# Design review: a nanobody against a Microvirga DUF6894 protein

The starting design is a 120-residue nanobody (VHH) that sits across the strands, helices and an adjoining loop of a DUF6894 domain-containing protein from Microvirga. All structures here are computed, so read every effect on binding as a prediction rather than a measurement.

Target sequence, possibly one domain of the protein: MPKYFFNIVLDGQSTLDGLGQPFPDEITARAHARHLTLLLADRCRDPMNSFVAVSGMDGRLIFKVAFQPSETQT

Starting design: QVQLQESGGGLVQAGGSLRLSCAASGRGLSLNNMAWFRQTPGKEREFVAAILWIFNVTLYADSVKGRLTISRGNAKNTVSLQMNVLKPDDTAVYYCAASGTRFGRASAYWGQGTQVTVSS

Structure prediction before any mutation:
Amino acid sequence: MPKYFFNIVLDGQSTLDGLGQPFPDEITARAHARHLTLLLADRCRDPMNSFVAVSGMDGRLIFKVAFQPSETQT
Amino acid sequence: QVQLQESGGGLVQAGGSLRLSCAASGRGLSLNNMAWFRQTPGKEREFVAAILWIFNVTLYADSVKGRLTISRGNAKNTVSLQMNVLKPDDTAVYYCAASGTRFGRASAYWGQGTQVTVSS
């Protein structure tokens, strides 16, 4: 299976993924990236500068998944 | 340089429990996450569980959710894998892995593995 690397940018701060994780295709890899954004949503203060950047084995960016803005913050 | 050491593997009956541990050590070690993978002969290594170190967030493969729990160990750069309700299909070599940042680049480190065998 193809291997994907999930680099997390949260409030402008990067956390690099050196291990990666195999998925059958980009659709399943994108679902995992979205899951990461949900798991970390309570940590995100600046959604405009927060996303998961997904790359393949060659190091090239394949896609990004943005964090969603909080709608319940008062 | 960076070394990962697994412990806690062994033989257990189906339905039983095991606790694996892994410690990472080395100069200039800056971890982003630690994880467990497993491998059976003739198959690709598969993801089991990870902890995103900086965020203290855990991830699990669907096949192990609710049965296996990854957590931080008591010592620095240590993780544990609590394995409950073990099935014969959980038989594998379990590898500890860590990801870090070194000289601005992503890095990966792997342990030698520990055998877990679940008999019926």

Numbering is sequential along each chain, not by an antibody scheme. In CDR2, the binder's Phe55 rests against target Ile8, Leu10, Thr15 and Leu40, while its Val57 and Leu59 lie on the target's helical surface. The binder's Asn32, in CDR1, meets target Thr15 and Leu16, and its Ala97, Ser99 and Ala106, in CDR3, cover the target loop at Leu16, Gly18 and Leu19. Framework residues Glu44, Phe47 and Trp110 reach target Met1, Gln21 and Leu19, respectively.

Each round makes one mutation in the template, the best binder design so far.

## 1. Tyrosine in place of Phe55

With the starting design as the baseline, tyrosine in place of Phe55 keeps predicted affinity about level. The ring retains its packing, the backbone still hydrogen-bonds to target Arg43, and a hydrogen bond to target Thr15 appears. That bond may only repay the cost of taking the hydroxyl out of water. The template keeps phenylalanine.

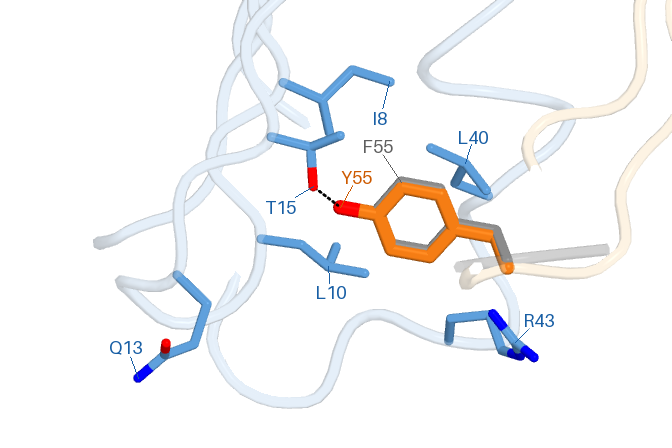
Tyrosine (orange) in place of Phe55 (gray), with target Ile8, Leu10, Gln13, Thr15, Leu40 and Arg43 in blue. Each close-up shows one of several predicted models, with close polar atoms joined by dashes; a bond that most other predictions lack is treated as absent in the text.

## 2. Methionine in place of Ala97

The binder takes methionine in place of Ala97, and what follows is a large impairment of predicted binding. Alanine's methyl group lies against target Leu19, whereas the methionine variant cannot be placed reliably on the target. A long side chain probably lacks room here, and alanine stays.

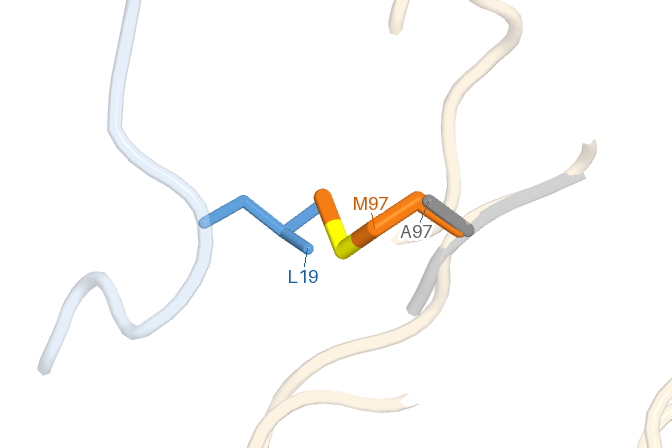
Methionine in place of Ala97, laid onto the earlier design's pose beside target Leu19.

## 3. Glutamine in place of Thr101

In a word, the prediction for glutamine in place of Thr101 is better. Threonine at this CDR3 position only grazes target Leu16. Glutamine packs against that leucine and hydrogen-bonds to the backbone of target Ser14 and Leu16. Its extra length appears to bring an amide, which can both donate and accept hydrogen bonds, within reach of the main chain. Gln101 enters the template.

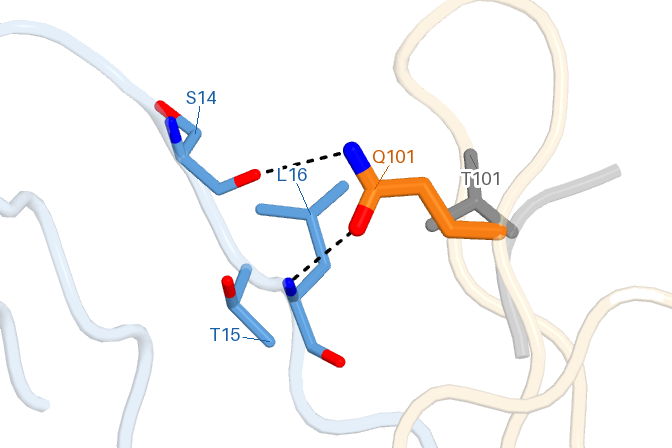
Glutamine in place of Thr101, with target Ser14, Thr15 and Leu16.

## 4. Lysine in place of Leu52

Putting lysine in place of Leu52 is expected to leave the nanobody a far weaker binder. This CDR2 leucine makes only light contact with target Ile8 and Leu36, yet with lysine no dependable pose emerges. Both neighbors are hydrophobic, so the cost may lie in burying a charge without a partner. Leucine is retained.

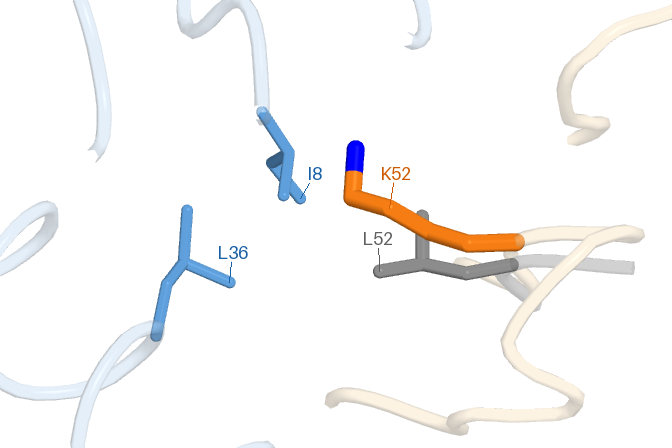
Lysine in place of Leu52, with target Ile8 and Leu36.

## 5. Threonine in place of Asn32

The mutation is threonine in place of Asn32, and the computed verdict is improved binding relative to the template. Either residue lies against target Thr15 and hydrogen-bonds to the backbone of target Leu16, so the contacts do not explain the gain. Threonine's branched side chain might steady CDR1. Thr32 is carried forward alongside Gln101.

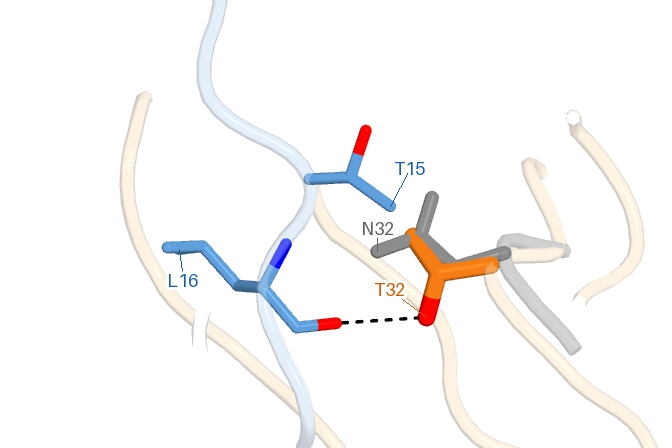
Threonine in place of Asn32, with target Thr15 and Leu16.

## 6. Serine in place of Ile54

Against the updated template, serine in place of Ile54 holds predicted affinity near baseline. Isoleucine in this part of CDR2 leans on target Thr15, which the smaller serine hardly reaches. That packing seems to contribute little. The template is unchanged.

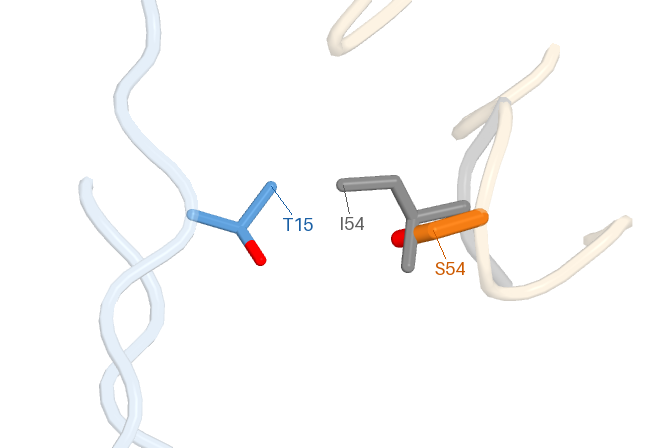
Serine in place of Ile54, beside target Thr15.

## 7. Aspartate in place of Leu59

The binder receives aspartate in place of Leu59, with no net effect on modeled binding. In the current template, leucine packs against target Leu36. Aspartate instead hydrogen-bonds to target His35 and contacts target Leu39. Elsewhere, binder Leu52 and Val57 gain packing with target Leu40, and binder Ala108 with target Leu19. These additions may offset the loss of leucine's hydrophobic surface. The mutation is not adopted.

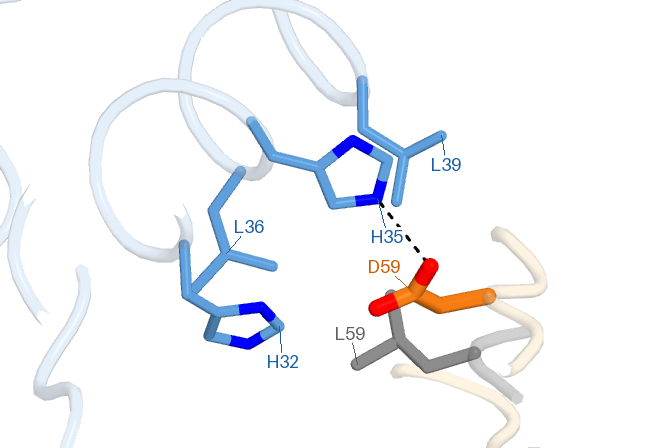
Aspartate in place of Leu59, with target His32, His35, Leu36 and Leu39.

## 8. Isoleucine in place of Leu59

Summed up in a word, isoleucine in place of Leu59 is neutral for predicted binding. Packing shifts from target Leu36 to target His32, and binder Ala108 again settles against target Leu19. This helical surface appears to offer several roughly equivalent ways to make contact. Leucine remains in the template.

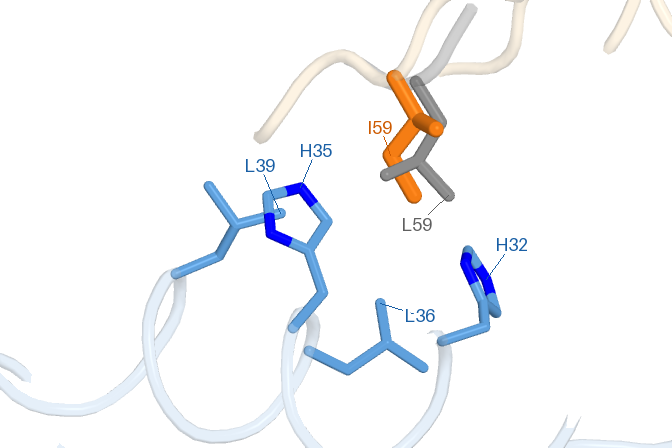
Isoleucine in place of Leu59, with target His32, His35, Leu36 and Leu39.

## 9. Histidine in place of Ser99

Swapping in histidine in place of Ser99 is predicted to make a much weaker binder. Serine hydrogen-bonds to the backbone of target Gly18 and fits against both that glycine and target Leu19. The histidine variant has no trustworthy pose. Glycine lets a partner come very close, and an imidazole ring is plausibly too bulky for that spacing. Serine is kept.

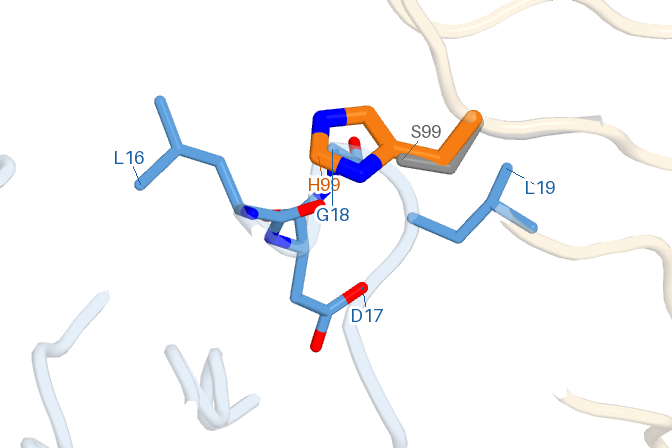
Histidine in place of Ser99, laid onto the earlier design's pose, with target Leu16, Asp17, Gly18 and Leu19.

## 10. Valine in place of Ala108

Relative to the template, valine in place of Ala108 sharply lowers predicted affinity. This CDR3 alanine brushes target Gly18 and Leu19, while valine packs against the glycine. The contacts alone do not account for so large a loss, though the added bulk could hinder the seating of the target loop. Alanine stays.

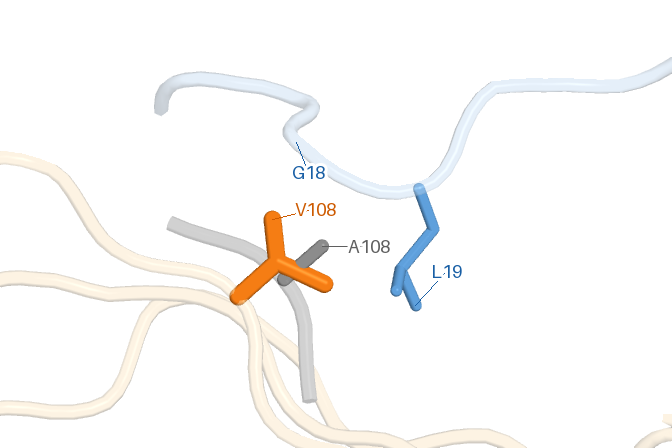
Valine in place of Ala108, with target Gly18 and Leu19.

## 11. Arginine in place of Gln101

The binder is given arginine in place of Gln101, and modeled binding is severely impaired. Arginine keeps the packing with target Leu16 and the bond to the backbone of target Ser14, and also bonds to that serine's side chain. However, the hydrogen bond to the backbone of target Leu16 disappears. Binder Ile54 also loses its packing with target Thr15, while binder Val57 gains contact with target Leu40. The missing backbone bond may matter more than the additions. Glutamine is retained.

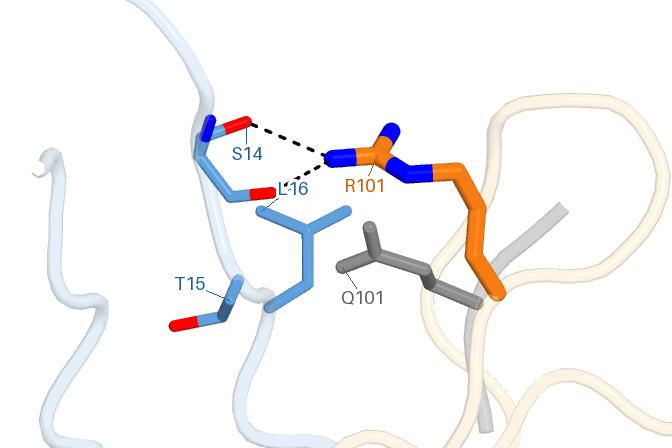
Arginine in place of Gln101, with target Ser14, Thr15 and Leu16.

## 12. Leucine in place of Ile54

For leucine in place of Ile54, the one-word prediction is neutral. Isoleucine's packing with target Thr15 fades to a glancing contact, as it does with serine. Since a small polar residue and a larger hydrophobic one fare alike, the position looks permissive. The template keeps isoleucine.

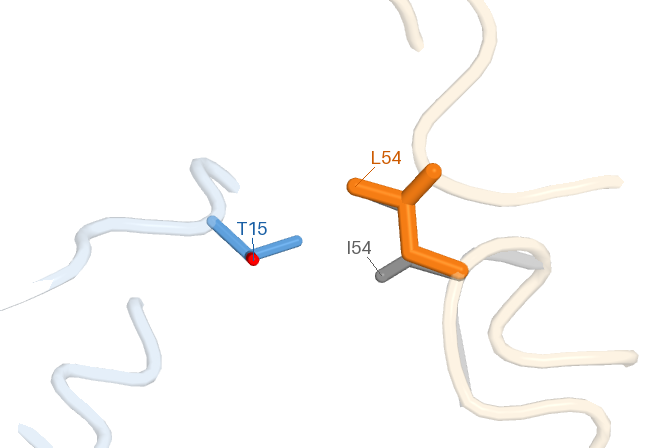
Leucine in place of Ile54, beside target Thr15.

## 13. Glycine in place of Asn33

Using glycine in place of Asn33 is expected to leave a far weaker binder. Asparagine at this CDR1 position only skims target Asp17 and Leu19, but the glycine variant cannot be positioned with confidence. Removing the side chain may leave a gap or make CDR1 too flexible. The mutation is dropped.

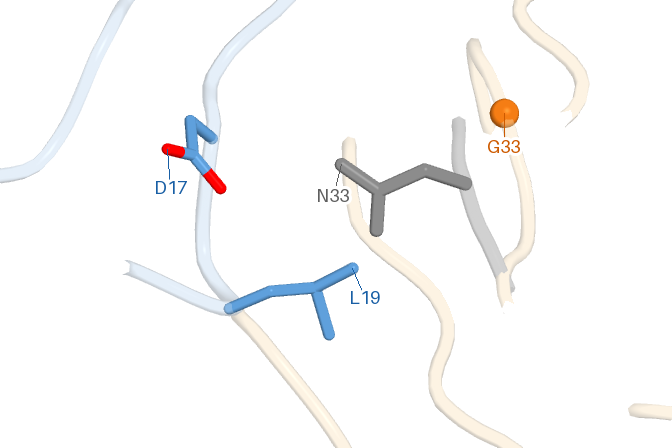
Glycine in place of Asn33, with target Asp17 and Leu19.

## 14. Leucine in place of Gln101

Here the mutation is leucine in place of Gln101, and the computed call is greatly weakened binding. The variant yields no reliable pose. Leucine's side chain cannot supply the hydrogen bonds that glutamine makes to the backbone of target Ser14 and Leu16. Together with the arginine result, this suggests a need for polar groups in the geometry that glutamine provides. Gln101 stays.

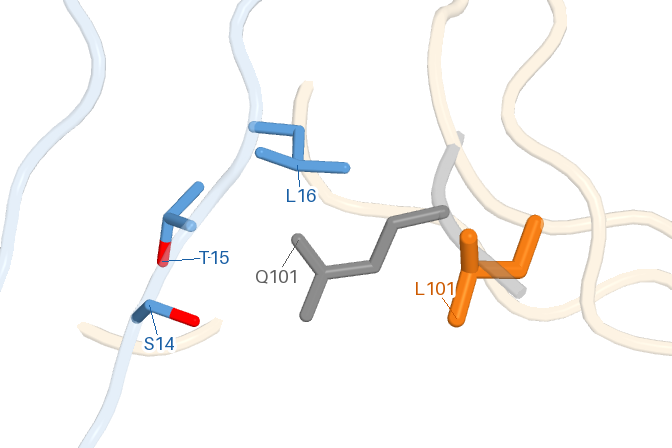
Leucine in place of Gln101, with target Ser14, Thr15 and Leu16.

## 15. Proline in place of Thr58

With the template as the reference, proline in place of Thr58 leaves predicted affinity about where it is. Neither residue makes lasting contact with the target. Proline restricts the backbone, but this part of CDR2 apparently accommodates it. Threonine is kept.

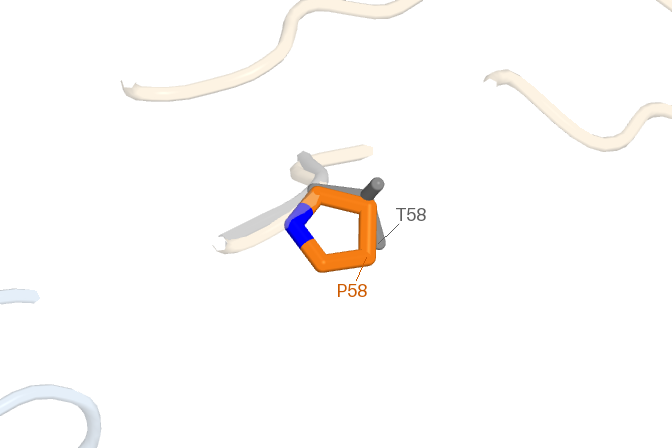
Proline in place of Thr58, with no target residue near enough to draw.

## 16. Glutamine in place of Asn33

The binder takes glutamine in place of Asn33, and the result is an enhancement of predicted binding. Where asparagine scarcely reaches target Asp17 and Leu19, glutamine hydrogen-bonds to the aspartate and packs against the leucine. An extra methylene seems to carry the same amide far enough to engage the loop, which also fits glycine's poor showing. Gln33 joins the template.

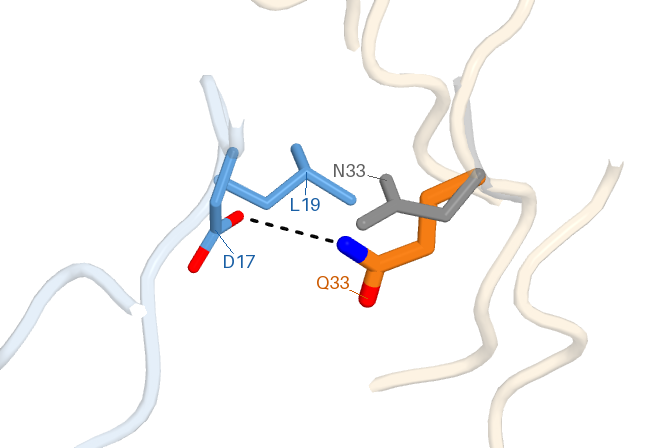
Glutamine in place of Asn33, with target Asp17 and Leu19.

## 17. Aspartate in place of Ser99

Introducing aspartate in place of Ser99 is predicted to leave the nanobody a much weaker binder. Aspartate preserves serine's contacts with target Gly18 and Leu19, but puts a negative charge close to target Asp17. Binder Thr32 and Gln101 lose their hydrogen bonds to the backbone of target Leu16 and Ser14, respectively, and binder Trp110 no longer packs against target Leu19. Repulsion probably unsettles the surrounding interface. Serine remains.

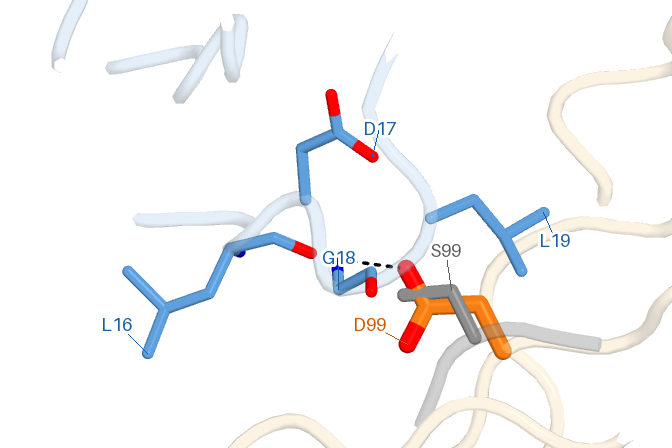
Aspartate in place of Ser99, with target Leu16, Asp17, Gly18 and Leu19.

## 18. Asparagine in place of Ser107

The mutation is asparagine in place of Ser107, and computed binding is essentially unchanged from the template. Both residues make only marginal contact with target Gly18, suggesting that this CDR3 position is peripheral. Binder Leu59 loses its packing with target His32 at no evident cost. The template keeps serine.

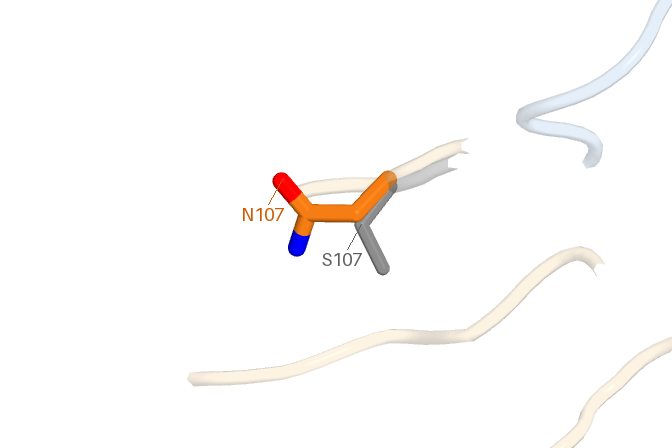
Asparagine in place of Ser107, with no target residue near enough to draw.

## The resulting design

The best design carries threonine in place of Asn32, glutamine in place of Asn33 and glutamine in place of Thr101. It is predicted to bind far better than the starting design, and its interface is modeled with confidence.

Final sequence: QVQLQESGGGLVQAGGSLRLSCAASGRGLSLTQMAWFRQTPGKEREFVAAILWIFNVTLYADSVKGRLTISRGNAKNTVSLQMNVLKPDDTAVYYCAASGQRFGRASAYWGQGTQVTVSS

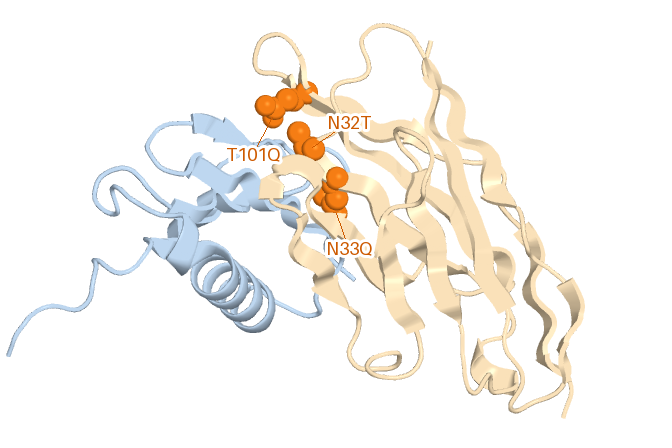
The whole final complex, with the target in pale blue, the binder in pale orange and the side chains that differ from the start as orange spheres.

## What this target wants from a binder

The predictions favor a close fit to the target stretch from Ser14 to Leu19, where every adopted mutation makes contact. Glutamine at binder position 101 reaches the backbone of target Ser14 and Leu16, and glutamine at position 33 engages target Asp17 and Leu19. Both appear to supply an amide at a suitable distance. Threonine is preferred to asparagine at position 32, for reasons the contacts leave open.

Opposite target Gly18 and Leu19, the predictions favor small, uncharged side chains: the binder's Ala97, Ser99 and Ala108. On the hydrophobic patch around target Ile8, Leu10 and Leu40, phenylalanine and tyrosine serve about equally at binder position 55, although no nonaromatic residue is tested there. Binder positions 54, 58, 59 and 107 accept the substitutions tried without clear gain or loss. Binder Val57, Ala106 and the framework contacts belong to the modeled interface, but their importance is untested.

The predictions argue against added bulk at binder positions 97, 99 and 108, a negative charge near target Asp17, lysine at position 52, glycine at 33, and arginine or leucine at 101. Light contact is no assurance that a position is free to change: the binder's original Asn33, Leu52 and Ala108 hardly touch the target, yet each has a replacement that greatly weakens predicted binding.